Client: The target is a helix-turn-helix protein from Bacillales: MTRTADTPHVVERERKKRELSQEQMAEKLNITRQYYNQLVNYNRVPSVKLAKEIASELGLDWTIFFVDKVNTEATFEGEQS

The starting nanobody, numbered sequentially along its chain, is: QVQLQESGGGLVQPGGSLRLSCAASGDFSRVNIVGWYRQAPGHQRELVAVKIGEGITRYTESVKGRFTISRDNARKMVYLQMNSLKPEDTAVYYCNAISDSPDPDDKDGIQYWGQGTQVTVSS

The two are predicted to dock like this:
Amino acid sequence: MTRTADTPHVVERERKKRELSQEQMAEKLNITRQYYNQLVNYNRVPSVKLAKEIASELGLDWTIFFVDKVNTEATFEGEQS
Amino acid sequence: QVQLQESGGGLVQPGGSLRLSCAASGDFSRVNIVGWYRQAPGHQRELVAVKIGEGITRYTESVKGRFTISRDNARKMVYLQMNSLKPEDTAVYYCNAISDSPDPDDKDGIQYWGQGTQVTVSS
């Protein structure tokens, strides 16, 4: 969760699918545009409450906000661990 | 607030095992996510394992099958069982917790870190 933006944030994928600007998506999620930008660039860790609210709005599993970079496809190679 | 203190690190030979412990004090009931991170000299801190709620655990690929994270809410403890240790596992290991803010208007999770415990895997 405290990682760089090597993988597109799931909320950014959903925004683009819905053809919304970042401002429009932030309004839909009831957060500021500035918070939205920090969230999707992995600069802020959301509360579980906020993660659940966003996930409910977008039809996602809320736990994805906390496991993204641990998935097998995005894990470290041995020489860097 | 929550305070975290790791223990259980040490020197071990390749193939050996260690169990890391993380004692929490304070309001552990609001902690929804616990994890272990590690940092080797000259490297960035990296995620090792995370446990979310009661049932979800995830591991970085290089430790999968060898390490197990667990949590004991009654004792306010987080553990990392490390088996089949390799020299590349040498690092300082940090306990991490994320809680909800007591302020319901706060949109951020609150992160807590321990001070770290050294694990050295060497012959």
């Amino acid at each position: 969760m405290t990682r760089t933006a090597d993988t597109p944030h799931v909320v950014e994928r959903e925004r683009k699918k819905r053809e919304l600007s970042q401002e429009q998506m932030a309004e839909k999620l009831n957060i500021t545009r500035q918070y939205y930008n920090q969230l999707v660039n992995y600069n802020r860790v959301p509360s579980v409450k906020l993660a659940k609210e966003i996930a409910s709005e977008l039809g996602l599993d809320w736990t994805i906000f906390f496991v993204d970079k641990v998935n097998t496809e995005a894990t470290f190679e041995g020489e860097q661990s | 607030q929550v305070q975290l203190q790791e223990s259980g690190g040490g020197l071990v030979q390749p193939g050996g095992s260690l169990r890391l412990s993380c004692a929490a004090s304070g309001d552990f009931s609001r902690v929804n996510i616990v994890g272990w991170y590690r940092q080797a000299p000259g490297h960035q801190r990296e995620l090792v394992a995370v446990k979310i709620g009661e049932g979800i655990t995830r591991y970085t690929e290089s430790v999968k099958g060898r390490f197990t994270i667990s949590r004991d809410n009654a004792r306010k403890m987080v553990y990392l069982q490390m088996n089949s240790l390799k020299p590349e596992d040498t690092a300082v290991y940090y306990c991490n917790a994320i809680s909800d803010s007591p302020d319901p208007d706060d949109k951020d999770g609150i992160q807590y870190w321990g001070q770290g415990t050294q694990v050295t895997v060497s012959s």

Consultant: Every structure and outcome here comes from computer prediction, and nothing has been measured in a laboratory.

Client: What happens when the binder takes N32E and D108P together?

Consultant: N32, in CDR1, rests against the target's V48. D108, in CDR3, forms a hydrogen bond with the target's Y35 and a salt bridge with its R44. The pair is predicted to be neutral, so the starting design stays. E32 still touches V48, while P108 only leans on Y35. The binder repositions, and its K107 trades Y35 for the target's L29 and E53, which may offset the lost bridge.

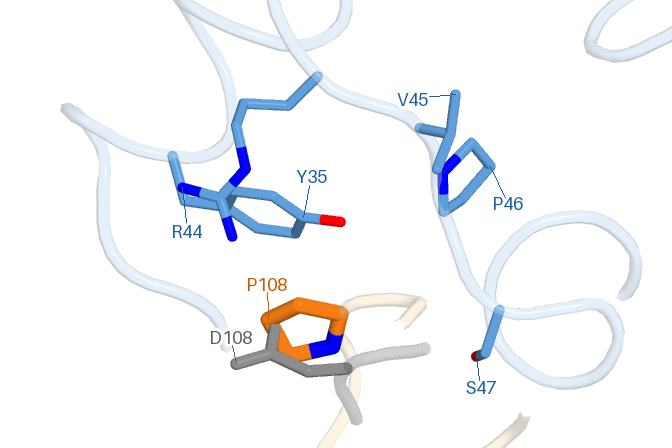
D108P near the target's Y35 and R44, with the old side chain gray, the new one orange and target residues blue. These views use one predicted model apiece and draw its polar contacts as dashes; only those that persist from model to model count as bonds in the text.

Client: What about I98L, in CDR3?

Consultant: The binder's I98 sits against the target's V45. With leucine, the variant is predicted to bind better and becomes the best design so far. L98 reaches the target's F66 as well as V45, and the binder's I33 and D100 settle against the target's V48. Leucine branches farther from the backbone than isoleucine, which may suit this hydrophobic patch.

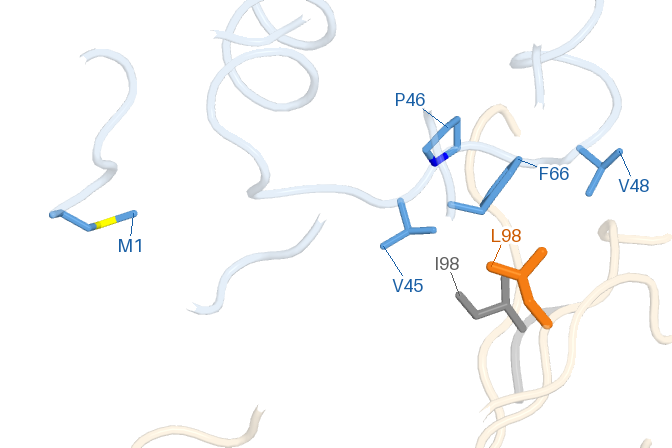
I98L, with the target's V45, P46, V48 and F66.

Client: With L98 in place, how does I33R fare?

Consultant: I33, in CDR1, lies against the target's V48 and F66. Arginine comes out behind in the prediction and is dropped. It still touches F66 and hydrogen-bonds to that residue's backbone, but loses V48. A charged group is probably a poor substitute for hydrocarbon between these nonpolar side chains.

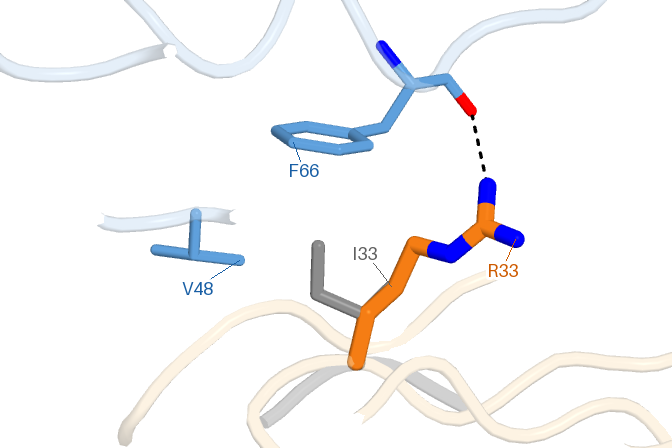
I33R beside the target's V48 and F66.

Client: And G55R, in CDR2?

Consultant: G55 has no lasting contact with the target. The edit is computed to be favorable and joins L98 in the best design so far. R55 forms a salt bridge with the target's D61, and the binder's I52 now meets the target's F66. The long, positive side chain seems to recruit an acid that glycine cannot reach.

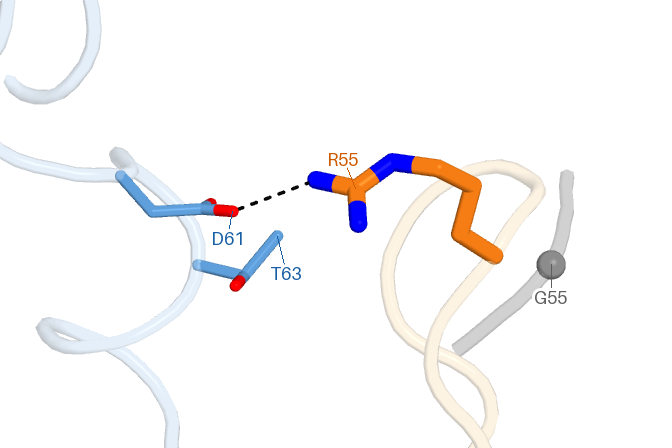
G55R near the target's D61 and T63, with the old binder overlaid on the new pose.

Client: What does D108Q do?

Consultant: The binder's D108 still pairs with the target's Y35 and R44. This variant is predicted to bind far worse and is discarded. Q108 merely touches Y35, and as the binder shifts, its R55 loses the target's D61 and its D100 loses the backbone of K49. Removing the charge opposite R44 likely contributes, although the neutral variant containing P108 suggests that the bridge is not always essential.

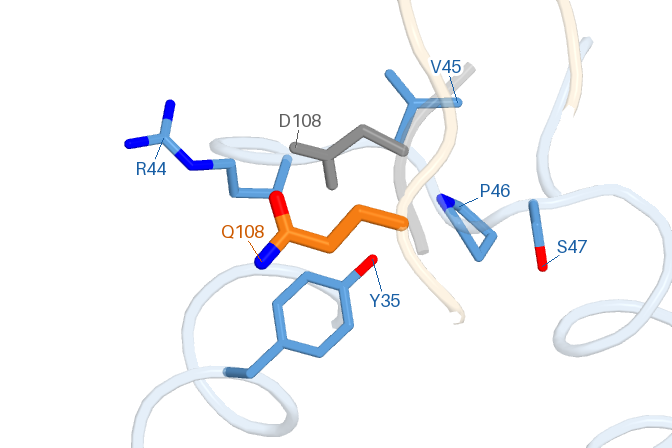
D108Q, with the target's Y35, R44 and V45.

Client: How about D100T, also in CDR3?

Consultant: D100 lies against the target's S47 and V48 and hydrogen-bonds to the backbone of V48 and K49. Threonine is predicted to be strongly deleterious and is not kept. The model cannot place this binder reliably, so new contacts are unknown. The target's V48 and K49 begin a helix, where exposed backbone NH groups welcome a carboxylate, and threonine probably cannot cap it as well.

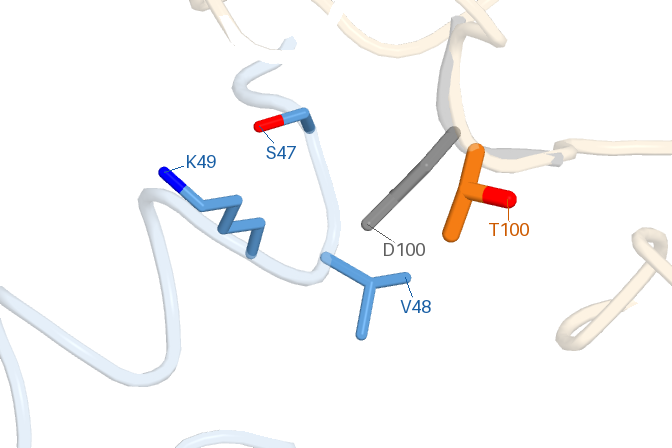
D100T and the target's S47, V48 and K49.

Client: And D100A?

Consultant: This edit replaces the same backbone-bonding aspartate with a small nonpolar residue. It comes out far behind in the prediction, so D100 stays. A100 makes no consistent contact, and the binder also loses its N32 contact with the target's V48 and its R55 salt bridge. A methyl group cannot accept hydrogen bonds, so an anchor for the whole pose may be gone.

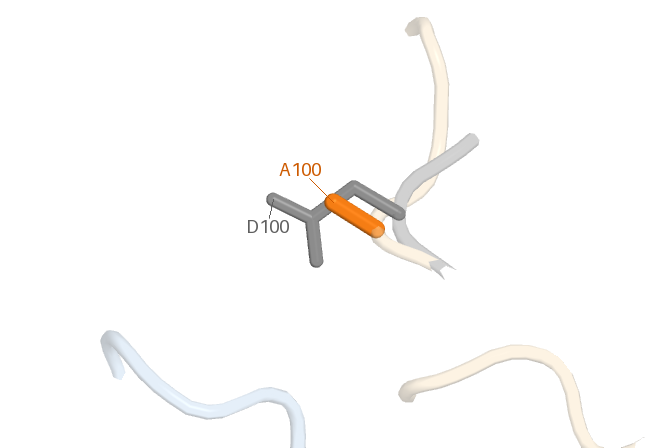
D100A, with the old binder overlaid on the new pose and no target residue near enough to draw.

Client: What if the charge at binder position 55 is reversed, with R55D?

Consultant: R55 is paired with the target's D61. The reversal is computed to be unfavorable, and arginine is retained. D55 finds no stable partner, and the binder's K107 slips off the target's I31. An acid cannot make the bridge and is presumably repelled by D61.

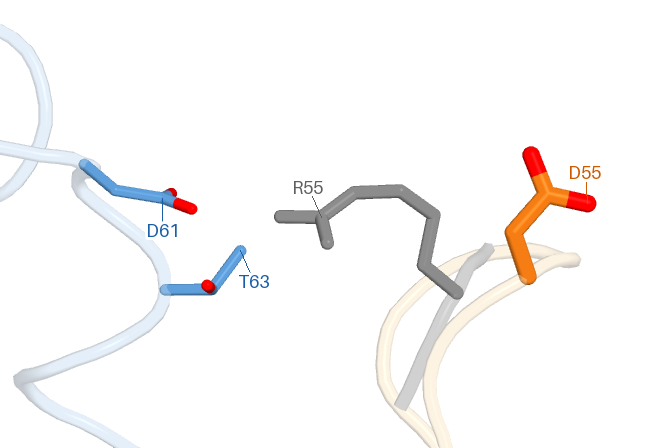
R55D near the target's D61 and T63.

Client: What is the effect of Y59N, in CDR2?

Consultant: Y59 does not consistently touch the target. The variant is predicted to bind worse and is set aside. N59 hydrogen-bonds to the target's E77, and the binder's R58 meets F76, both in the target's tail. However, the binder's I52, R55 and I56 lose F66, D61 and T63, respectively. The new contacts apparently do not repay those losses.

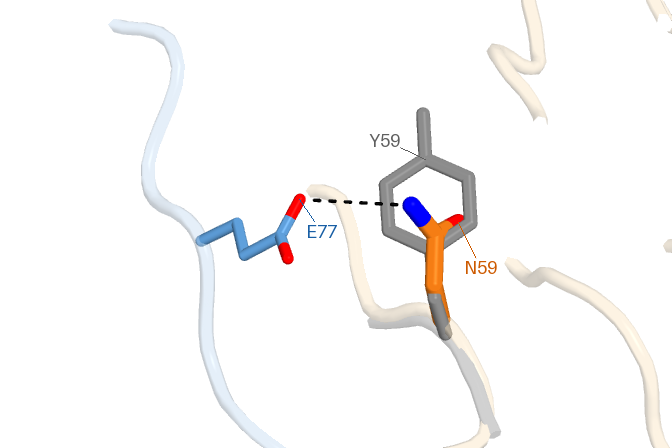
Y59N and the target's E77, with the old binder overlaid on the new pose.

Client: How does I52Y compare, in the same loop?

Consultant: I52 nestles among the target's W62, T63, F66 and V67. Tyrosine comes out about level in the prediction, leaving the best design so far unchanged. Y52 keeps W62, T63 and F66 but not V67. The binder's I33 gains W62, while its R55 bridge disappears. This largely hydrophobic surface seems to accept a ring, with gains and losses roughly balancing.

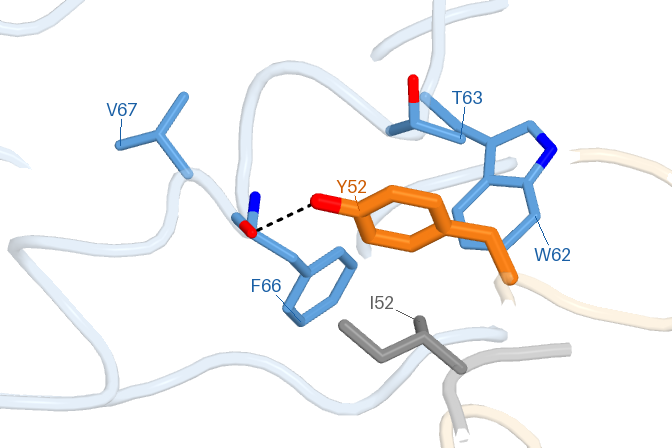
I52Y among the target's W62, T63, F66 and V67.

Client: And the smaller residue there, I52V?

Consultant: Valine takes one carbon from the isoleucine covering that patch. It is computed to be highly unfavorable and is not adopted. V52 reaches only the target's W62 and T63, and the binder's R55 bridge goes too. Since tyrosine also loses V67 and the bridge without a penalty, the likelier problem is a side chain too short to reach F66.

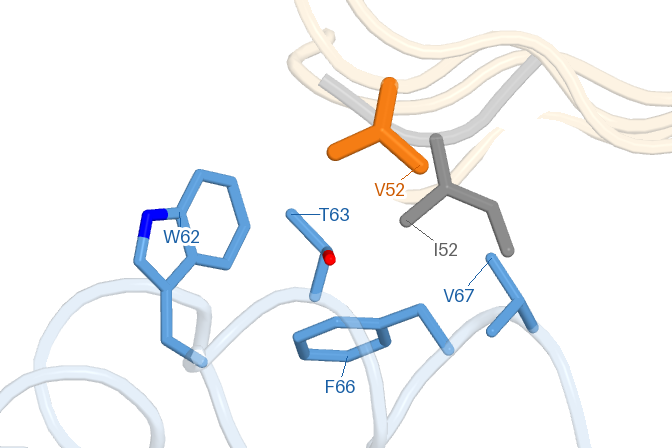
I52V, with the target's W62, T63, F66 and V67.

Client: What about Y59L?

Consultant: Again, the binder's Y59 has no regular partner on the target. Leucine is predicted to be deleterious, so tyrosine remains. L59 gains no steady contact, and the binder's R55 parts from the target's D61, as it does with N59. Tyrosine may help support CDR2, but the contacts do not fully explain the result.

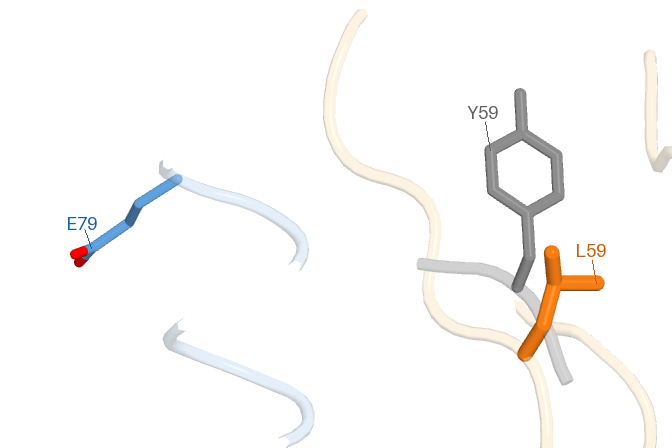
Y59L near the target's E79.

Client: What do D100E and P104A do together in CDR3?

Consultant: D100 bonds to the backbone of the target's V48 and K49, while P104 only grazes K49. The variant falls far behind in the prediction, and neither edit is kept. E100 holds V48 but loses S47 and K49, A104 still just brushes K49, and the binder's R55 bridge is lost. Glutamate may be too long for the cap, or removing proline may loosen the loop; their effects cannot be separated.

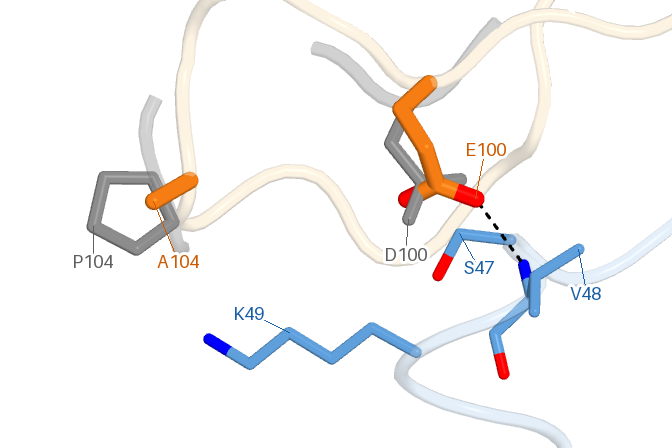
D100E and P104A beside the target's S47, V48 and K49.

Client: And Y59F with D100N?

Consultant: The binder's Y59 has no firm contact, whereas its D100 grips the start of the target's helix. The combination is predicted to bind much worse and is dropped. No trustworthy pose emerges from which to read contacts. Asparagine keeps aspartate's shape without its charge, which could weaken the cap, but the missing tyrosine hydroxyl may matter too.

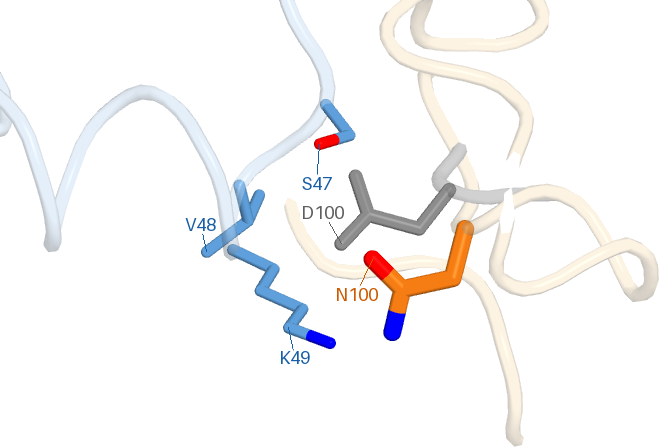
D100N, with the target's S47, V48 and K49.

Client: How does an aromatic residue fare in D108F?

Consultant: It displaces the binder's polar links to the target's Y35 and R44. Phenylalanine is computed to be unfavorable, so D108 stays. The ring spreads over the target's Y35, Q38, L39, R44, V45 and P46, but the binder moves, losing its R55 bridge and its I52 contact with F66. Broader local packing apparently fails to compensate for the lost polar bonds and the disturbance to CDR2.

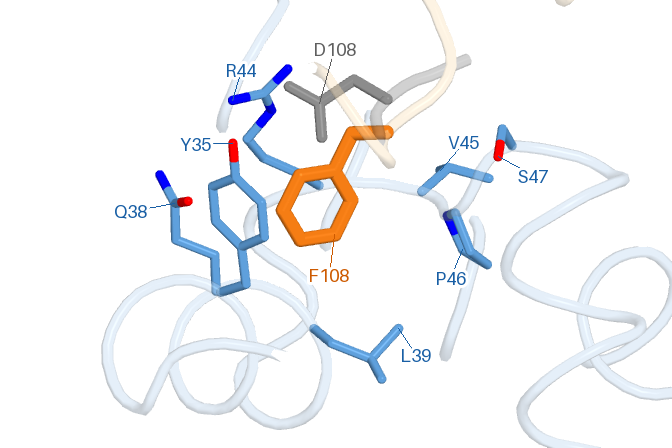
D108F among the target's Y35, Q38, L39, R44, V45 and P46.

Client: What about D106E together with G109A, both in CDR3?

Consultant: D106 hardly meets the target's S47, and G109 makes a backbone-to-backbone hydrogen bond with the target's V45. The pair comes out ahead in the prediction and is carried into the best design so far. Both positions keep the same contacts. The binder's D108 now also presses against R44, while its L98 draws away from V45 and F66. Alanine might stiffen the loop, but the contacts offer little explanation, and neither edit can take the credit alone.

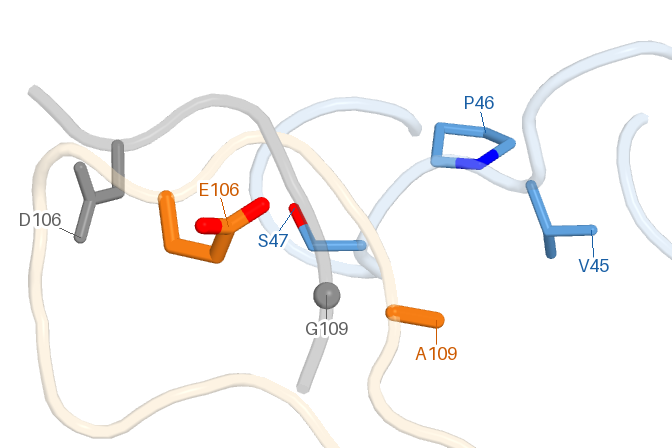
G109A and D106E near the target's V45, P46 and S47.

Client: On that background, what does L98V do?

Consultant: The binder's L98 now only skims the target's V45 and K69. Valine is predicted to be severely deleterious, and leucine is kept. V98 touches the target's F66, while the binder's I52 loses V67, changes that hardly explain so large a drop. Valine and isoleucine both branch next to the backbone, so leucine's advantage may lie in how it shapes CDR3.

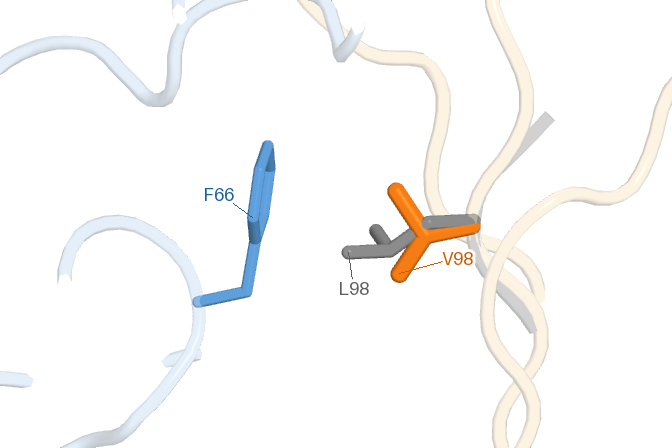
L98V by the target's F66, with the old binder overlaid on the new pose.

Client: And R55K with D100Q?

Consultant: The binder's R55 bridges to the target's D61, and its D100 bonds to the backbone of V48 and K49. This variant is predicted to bind worse and is not taken forward. K55 has no persistent contact despite its positive charge. Q100 retains S47 and V48 but loses the bond to K49. Either loss could account for the result.

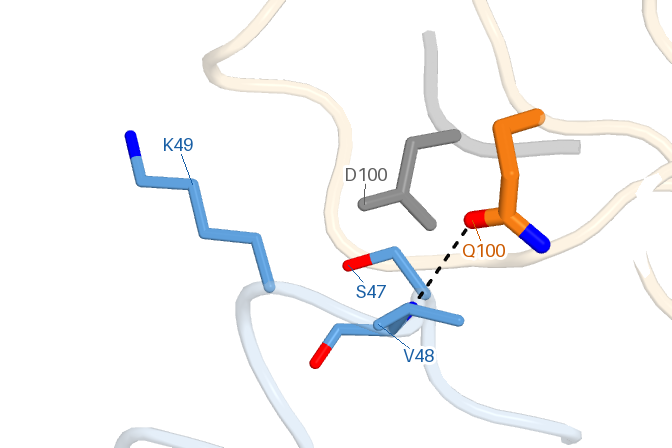
D100Q beside the target's S47, V48 and K49.

Client: Which design is best overall?

Consultant: The one carrying G55R, I98L, D106E and G109A. It is predicted to bind far better than the start, with moderate confidence in the modelled interface. Its sequence is: QVQLQESGGGLVQPGGSLRLSCAASGDFSRVNIVGWYRQAPGHQRELVAVKIGERITRYTESVKGRFTISRDNARKMVYLQMNSLKPEDTAVYYCNALSDSPDPDEKDAIQYWGQGTQVTVSS

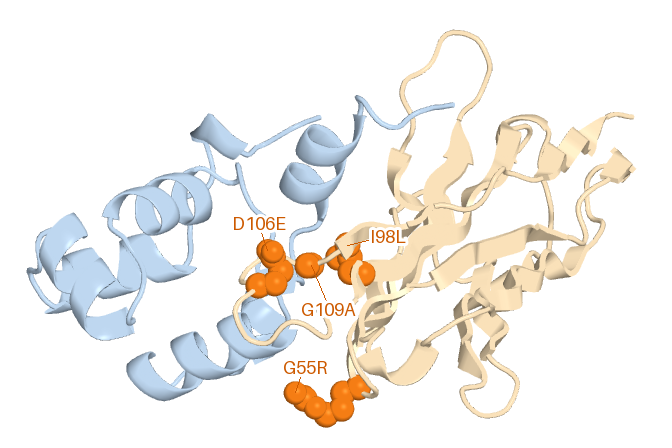
The final complex, with the target pale blue, the binder pale orange and side chains that differ from the start as orange spheres.

Client: So what does this target want from a binder?

Consultant: In CDR3, the predictions favor aspartate at 100, capping the target's backbone at V48 and K49; every variant replacing it falls behind. They prefer aspartate at 108, facing Y35 and R44, over glutamine or phenylalanine. Nearby, the binder's K107 lies on I31, Y35 and L50, and the backbones of K107 and A109 pair with S47 and V45. Leucine is favored at 98, and E106 with A109 as a pair.

In CDR1 and CDR2, they favor isoleucine at 33 against the target's F66, and isoleucine or tyrosine at 52, large enough to span W62, T63 and F66. Arginine at 55 suits the target's D61, and tyrosine is preferred at 59 despite making no steady contact.

The predictions argue against arginine at binder position 33, an acid at 55, valine at 52 or 98, and edits that gain local contacts while pulling CDR2 off its patch.